The starting design was an 89-residue helical minibinder, modelled against the DNA sulfur modification protein DndE from Pseudomonadota. No experiment stands behind these structures or binding outcomes; all are predictions.

Target sequence: MLPNRLHISKHATDTLKQIKGRTGVTPNILCRMALTLSLEEGHEPNPDTVDLTGQEFNLATLLGDAALVYESLLKQAHGDLTPKQAQQMLAGHIDNGVGKIKHAKNVGDLI

Starting binder sequence: MSKKEELKEKLKEKVEKFKENKEEVKKKLEKLLEKIFKAMEDEEEKEVLRKAVEKQWKEFEENIDEKLRGEFSDEAITFILILSRIMKN

The two are predicted to dock like this:
Amino acid sequence: MLPNRLHISKHATDTLKQIKGRTGVTPNILCRMALTLSLEEGHEPNPDTVDLTGQEFNLATLLGDAALVYESLLKQAHGDLTPKQAQQMLAGHIDNGVGKIKHAKNVGDLI
Amino acid sequence: MSKKEELKEKLKEKVEKFKENKEEVKKKLEKLLEKIFKAMEDEEEKEVLRKAVEKQWKEFEENIDEKLRGEFSDEAITFILILSRIMKN
Repeated sequence: MLPNRLHISKHATDTLKQIKGRTGVTPNILCRMALTLSLEEGHEPNPDTVDLTGQEFNLATLLGDAALVYESLLKQAHGDLTPKQAQQMLAGHIDNGVGKIKHAKNVGDLI
Repeated sequence: MSKKEELKEKLKEKVEKFKENKEEVKKKLEKLLEKIFKAMEDEEEKEVLRKAVEKQWKEFEENIDEKLRGEFSDEAITFILILSRIMKN
């Protein structure tokens, strides 16, 4: 479902770098937390407005060994998606979830 | 103390707490899965998710003492943070 190469927005990229500086948690892990929070909320990204010009990730780096869990949750939330649509929805969820954690001062604030 | 050391100390604290409360942690994880399954219609997809979570739990459980002595992998950090959120709620 998801492609092997994934992009997030420039805004998410910059914000995640700042959160890493404050918490010690790397951007790929922060993306997983952001995605989880956004899906839990039931957020509905608009795929047509998502910025994909930020950081690139390999799928394995971004989602790790549990990538199937995240893909299953995306399919549950949005139905069957093309690889392009799945990329857009993923980046949109990360944008939304990054907004929820952007003020985290330490790892405890990510919980 | 550096942010990296602060993170490591917090993760160790959580792992020790999970080790002491392993059955409660597993029970809450199972309750979360059941909540997610209520929203799913495809039994094959449910089984994929169930097996993936069981694999994550087994790896966590089998390596819990080793993780307390070494660097945490990205997968371990992710799982610890998710479990911490589950246990808080």

Binder helix 3 supplied much of the interface. Its E75 formed a salt bridge with target R32, its L81 lay against target M33 and I111, and its R85 paired with target E40. On helix 2, binder V48 and L49 met target L68 and V69. Helix 1 placed K3 beside target R22, L7 against target V25 and V107, and A39 against target Q76.

Each round applied substitutions to the current lead, the best design up to that point.

## Round 1: V48Y

For V48Y, the predicted consequence was weaker binding. On helix 2, tyrosine touched target L68 just as valine had, so the larger ring found no new partner. Elsewhere, binder E75 lost its hydrogen bond to the backbone of target D65. The ring may have nudged the helices out of their fit, and the starting design remained the lead.

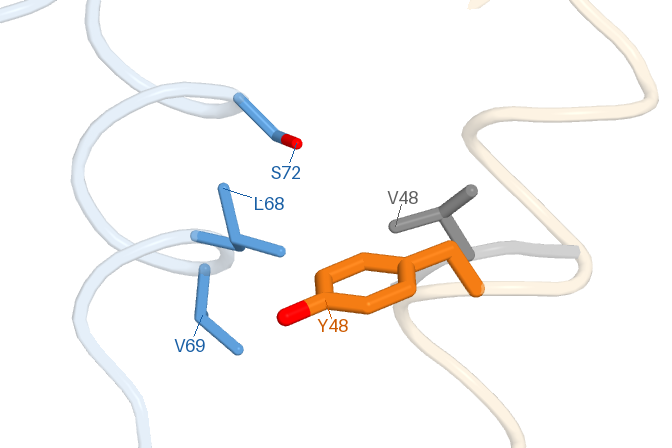
V48Y near target L68, V69 and S72, with the old side chain gray, the new one orange and target residues blue. Dashes in these pictures mark polar contacts in a single prediction; only those that persist from model to model count as bonds in the text.

## Round 2: K3R+L7P+R85Y

The interface with K3R+L7P+R85Y was predicted to be far worse than the current lead's, and the set was dropped. No reliable placement of the binder emerged, so its new contacts were unknown. Proline tends to break helices and could have disrupted helix 1 where L7 had met target V25 and V107. Tyrosine on helix 3 could not reproduce R85's salt bridge to target E40, while arginine kept a positive charge where K3 had adjoined target R22. The blame could not be divided among them.

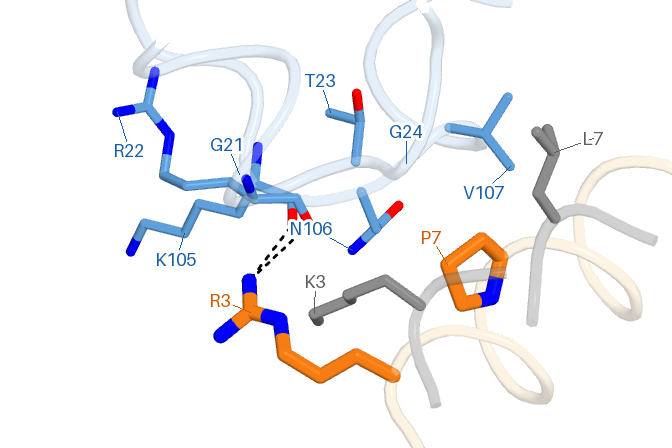
L7P and K3R, with target residues including R22, T23 and V107.

## Round 3: A52Q

Built into the current lead, A52Q greatly loosened predicted binding and was rejected. The helix 2 alanine had only grazed target V69, whereas glutamine pressed against it, and the backbone of binder A39 gained a hydrogen bond to target Q76. These added contacts did not explain the decline. Possibly a polar amide was costly to bury against a nonpolar valine.

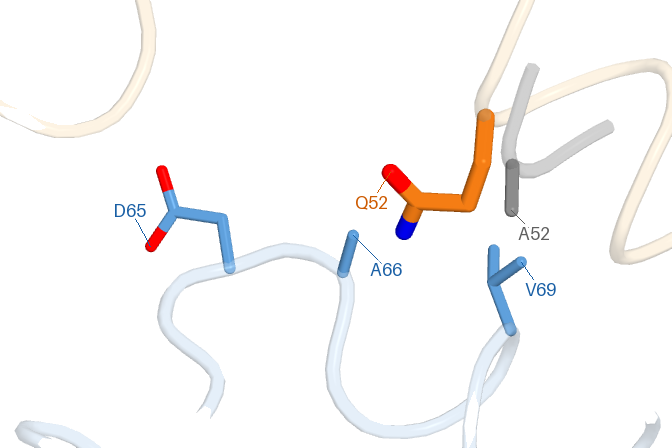
A52Q beside target D65, A66 and V69.

## Round 4: I86F

With I86F, modelled binding improved, giving a new lead. Isoleucine near the end of helix 3 had made no consistent contact, but phenylalanine reached target T36, L39, E40 and L73. A nonpolar side chain able to reach this partly hydrophobic patch probably buried surface that had gone unused.

The whole binder also shifted. Its K3 moved from target R22 to T23, its L7 traded target V25 and V107 for I111, and its K10 met target G108. Some of the benefit may have come from this repositioning.

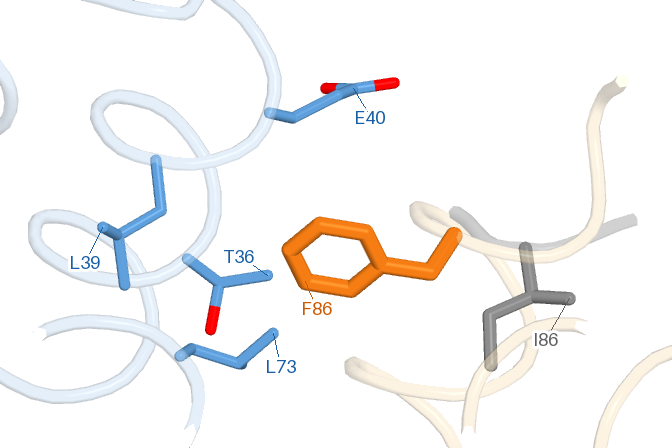
I86F with target T36, L39, E40 and L73, the old binder laid onto the new pose.

## Round 5: K3E

K3E gave a better predicted interface than the current lead and was carried forward alongside I86F. Lysine at the start of helix 1 had rested against target T23. Glutamate kept that contact, formed a salt bridge with target R22, touched N106 and hydrogen-bonded to the backbone of V107. Binder L7 also regained target V107, and binder K88 paired with target E40. Removing a positive charge near the target's arginine plausibly helped, though this comparison could not separate that effect from the new bonds.

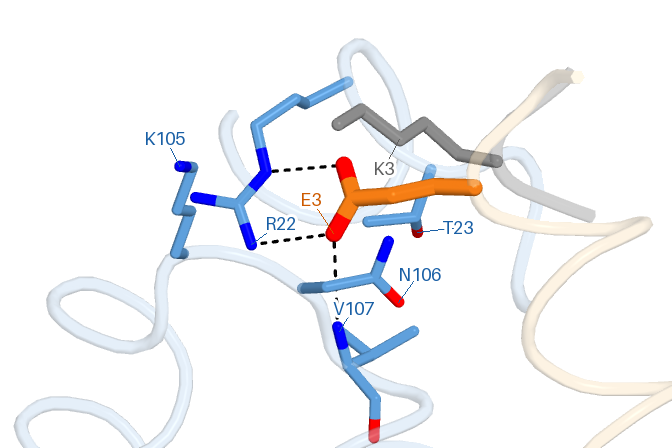
K3E among target R22, T23, K105, N106 and V107.

## Round 6: K4T+L49W+F86N

Introduced into the current lead, K4T+L49W+F86N sharply weakened predicted binding and was discarded. Threonine on helix 1 turned a glancing contact into a hydrogen bond with the backbone of target T23. Tryptophan on helix 2 met the same target L68 and V69 as leucine had. The small, polar asparagine, however, gave up the whole patch that binder F86 had covered. That loss was a likely contributor, but tryptophan's bulk may also have hurt, since nearby binder Q56 lost its hydrogen bond to the backbone of target D65.

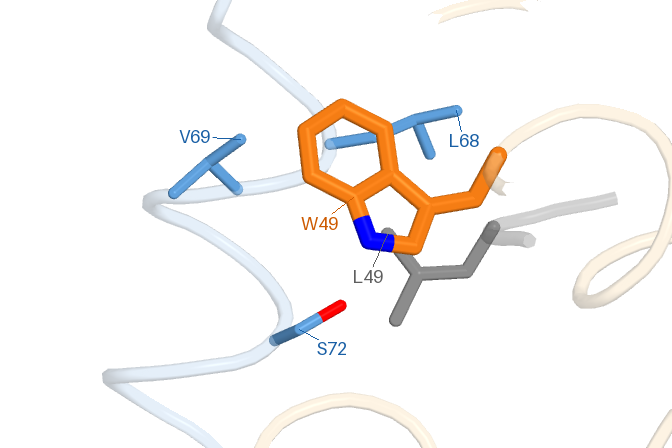
L49W beside target L68, V69 and S72.

## Round 7: E3K+K14E+A39F

Under E3K+K14E+A39F, computed binding fell steeply, so the lead stayed as it was. All three lay on helix 1. Lysine at position 3 still touched target R22, but a salt bridge had become a meeting of like charges. Position 14 kept its contact with target I111, while phenylalanine at 39 only skimmed target Q76, against which alanine had sat closely. The binder shifted, and its E6 lost target N106. Undoing K3E probably contributed, although the other substitutions may have added to the damage.

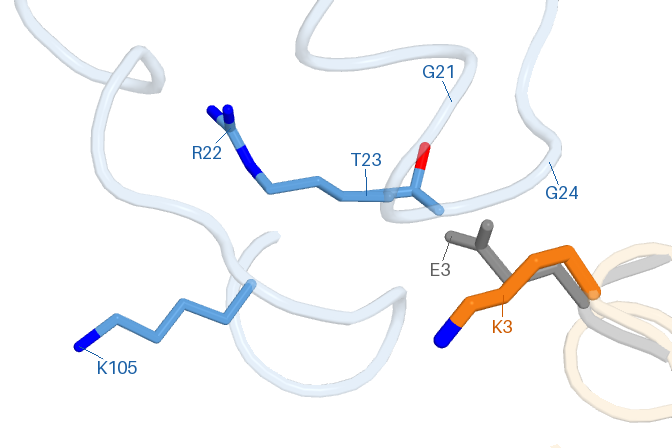
E3K near target R22, T23 and K105, the old binder laid onto the new pose.

## Round 8: E45L+L49Y+F86H

The modelled interface for E45L+L49Y+F86H ranked far below the current lead's, and none of the set was kept. On helix 2, leucine at 45 exchanged a salt bridge with target K75 for contact with L68 and S72, and tyrosine at 49 kept target V69 but lost L68. Histidine at 86 merely brushed target E40. The binder moved, breaking its E3 salt bridge to target R22. As in round 6, a polar residue at 86 came with an aromatic one at 49, so their effects remained entangled.

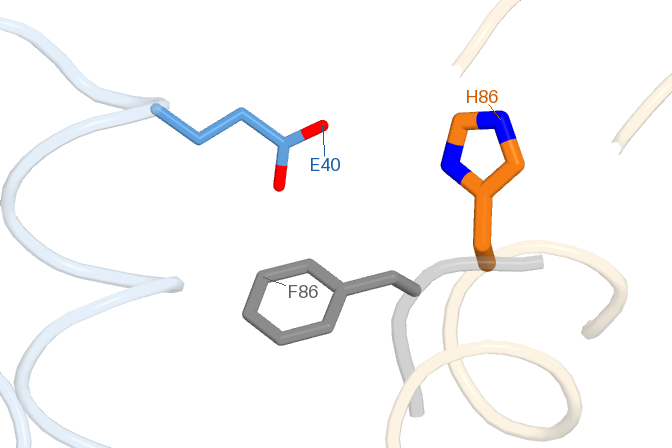
F86H near target E40, the old binder laid onto the new pose.

## Round 9: E47K

Placed in the current lead, E47K left predicted binding about the same and was not adopted. Neither glutamate nor lysine at this helix 2 position made lasting contact with the target, which probably explained why a full charge reversal mattered so little.

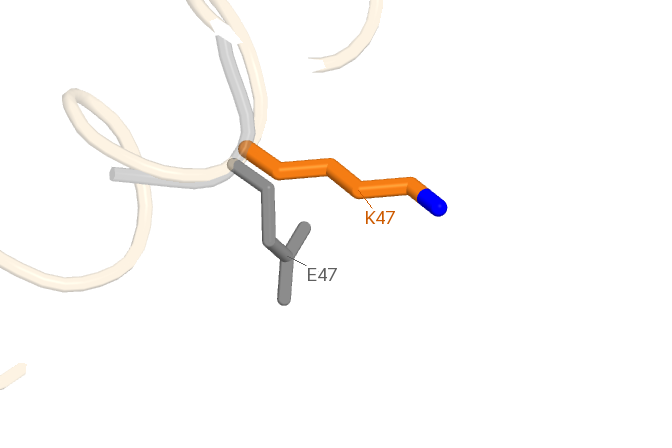
E47K, with no target residue close enough to be drawn.

## Round 10: L81K

For L81K, the prediction was far weaker binding, and the lead was retained. Leucine on helix 3 had nestled against target M33 and T36; with lysine, the binder could no longer be positioned with confidence. Burying a charge without a partner is expensive because it must shed its surrounding water, and that was the likely problem. Because this substitution came alone, it singled out binder position 81 as sensitive.

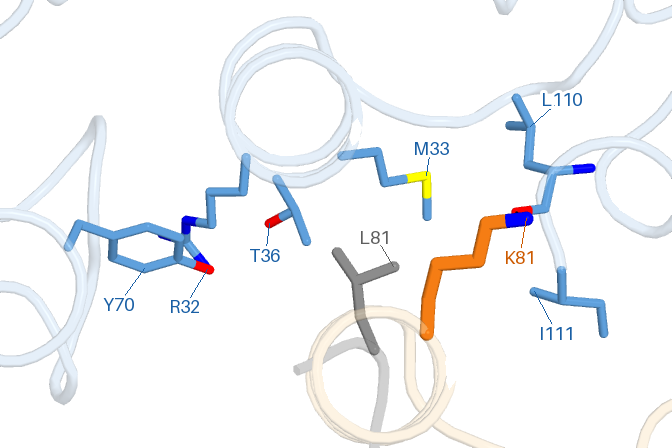
L81K with target residues including M33, T36 and Y70.

## Round 11: K88G

The interface with K88G was predicted to be roughly equal to the current lead's, which stayed in place. Glycine removed the salt bridge between the end of helix 3 and target E40 and offered nothing in return. That bridge was apparently worth little, perhaps because charge pairs at a helix tip are mobile and exposed to water.

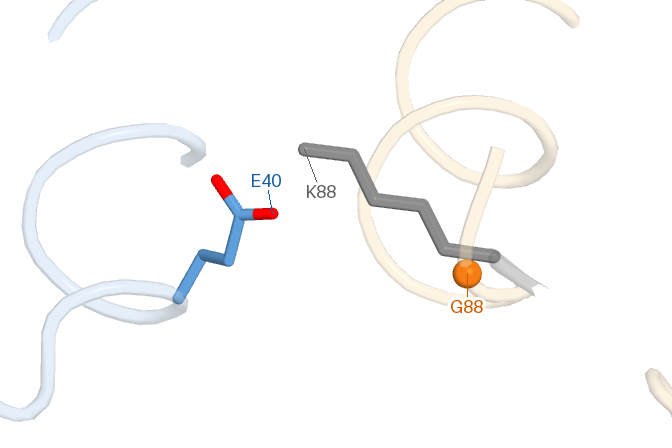
K88G near target E40.

## Round 12: I36L+M40I+E75D

Added to the current lead, I36L+M40I+E75D tightened predicted binding, and all three were carried forward. Leucine at 36 on helix 1 kept target S72 and L73 and also reached Q76. In the following loop, isoleucine at 40 lightly touched target S72 and K75, where methionine had grazed only K75.

On helix 3, the shorter aspartate at 75 lost target G64 but preserved the salt bridge to R32 and the hydrogen bond to the backbone of D65, still close to that residue's like charge. Binder A39 gained target K75, and binder I77 gained target I29. A snugger overall fit was a plausible cause, but no single substitution could be credited.

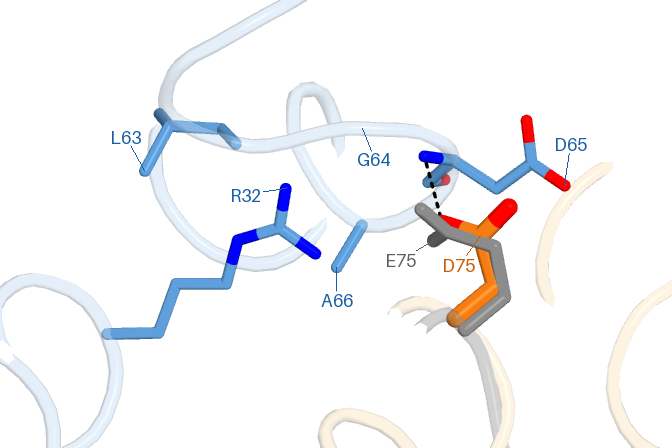
E75D with target R32, G64 and D65.

## Round 13: L7Y+E59T+T78H

With L7Y+E59T+T78H, expected binding worsened greatly, and the set was rejected. Tyrosine on helix 1 added target V25 and M33 to leucine's contacts, and threonine on helix 2 removed a negative charge near target D65. However, histidine on helix 3 touched target I29 while giving up threonine's hydrogen bond to R32 and its contact with Y70. Binder E3 also lost target N106 and V107. Either larger side chain may have disturbed a close fit, outweighing any relief from repulsion.

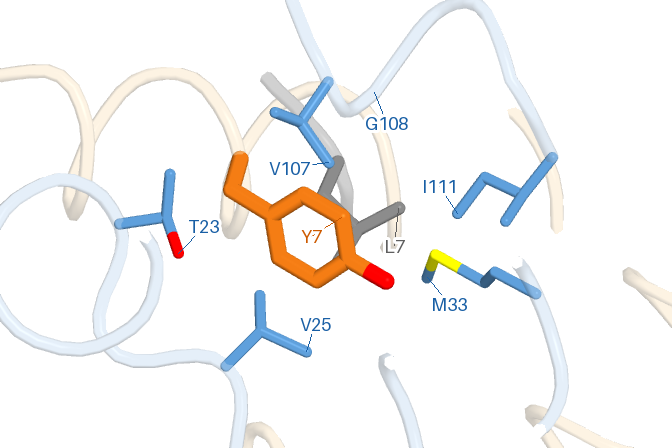
L7Y among target residues including V25, M33, V107 and I111.

## Round 14: E3F

E3F produced a computed interface on a par with the current lead's and was not taken up. Phenylalanine lost the salt bridge to target R22 and the hydrogen bond to the backbone of V107, lying instead against target T23, V25, V107 and L110. Hydrophobic contact may have compensated, or those polar bonds may have contributed little.

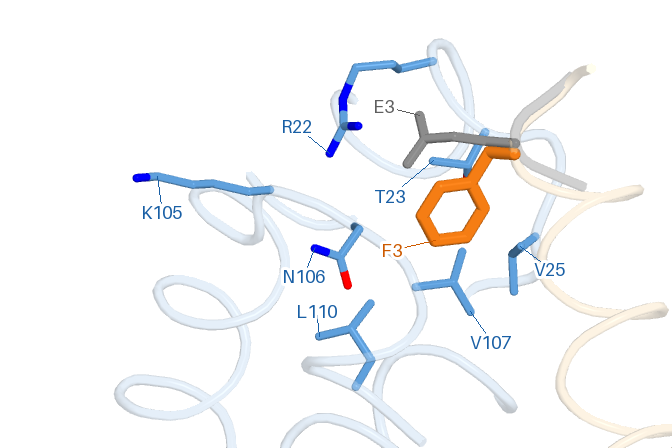
E3F with target residues including R22, V25, V107 and L110.

## Round 15: F86L

Introduced into the current lead, F86L roughly preserved predicted binding, and phenylalanine stayed. Leucine retained target T36 and E40 but not L39 or L73, so an aromatic ring was apparently unnecessary. The original isoleucine, in an earlier background, had not reached this patch. Its branch next to the backbone may have suited the site less well than leucine's shape.

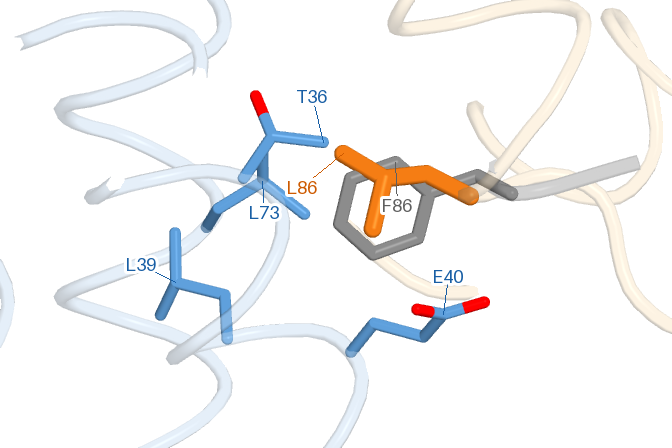
F86L beside target T36, L39, E40 and L73.

## Round 16: E3P

For E3P, modelled binding held about level, leaving the lead unchanged. Proline kept only target T23, and binder L7 lost target V107 and G108. Proline is often tolerated in a helix's first turn. Since glutamate, phenylalanine and proline performed alike, the gain in round 5 probably owed more to removing lysine than to forming a salt bridge.

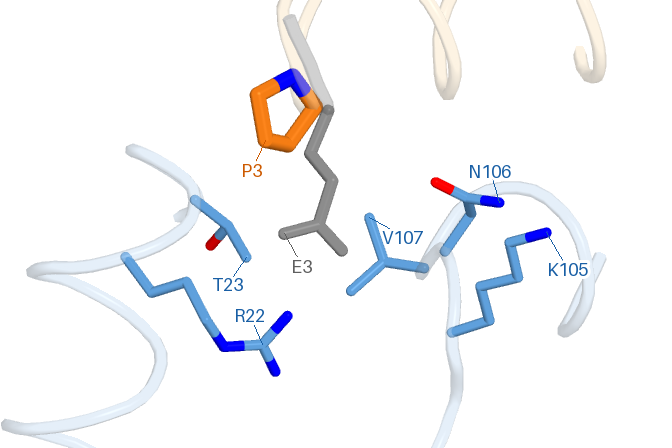
E3P near target R22, T23, N106 and V107.

## Round 17: K4L+K27E+D75N

The predicted interface for K4L+K27E+D75N was about as good as the current lead's, and the set was not kept. On helix 1, position 4 still only skirted the target loop around G24, and position 27 remained out of contact. Asparagine at 75 lost the salt bridge to target R32, but kept the hydrogen bond to the backbone of D65 and added another to that residue. Ending the repulsion with target D65 may have offset the lost bridge, though the substitution was not tested alone.

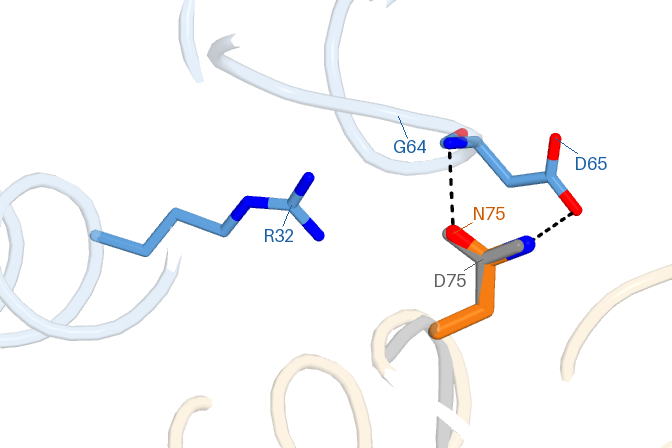
D75N with target R32, G64 and D65.

## What the predictions favor

The best design was the lead from round 12, carrying K3E+I36L+M40I+E75D+I86F. It had a confidently modelled interface and was predicted to bind far better than the starting design.

Final binder sequence: MSEKEELKEKLKEKVEKFKENKEEVKKKLEKLLEKLFKAIEDEEEKEVLRKAVEKQWKEFEENIDEKLRGEFSDDAITFILILSRFMKN

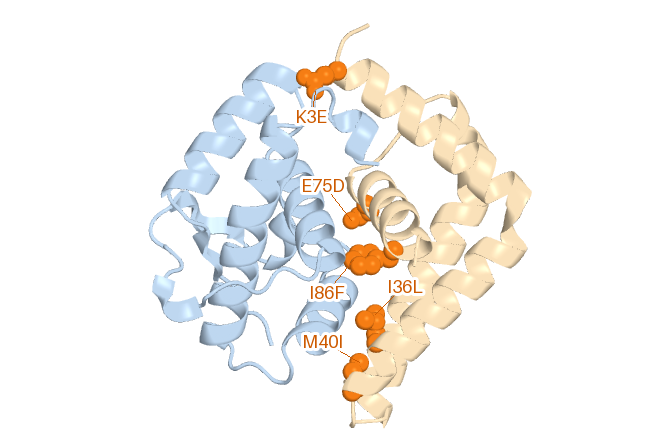
The final complex, with the target pale blue, the binder pale orange and side chains that differ from the start as orange spheres.

The predictions favored a binder anchored by helix 3, with leucine at 81 against target M33 and T36, and phenylalanine or leucine at 86 reaching target T36 and E40. Near target R32 and D65, the better designs had aspartate or asparagine at binder position 75 and a small hydrogen-bonding threonine at 78. Binder R85 paired with target E40 in the final model, though its value was never isolated.

Along the target helix from L68 to Q76, the favored binder residues were compact and nonpolar: L36, A39, V48, L49 and A52. On helix 1, L7 covered target V107 and I111, while position 3 accepted acidic or nonpolar residues. Binder positions 47 and 88 appeared tolerant.

The clearest things to avoid were lysine at binder position 81, glutamine at 52, tyrosine at 48 and a positive charge at 3. Polar residues at 86, aromatic ones at 39 or 49, proline or tyrosine at 7 and histidine at 78 were also suspect, but were seen only in combination with other substitutions.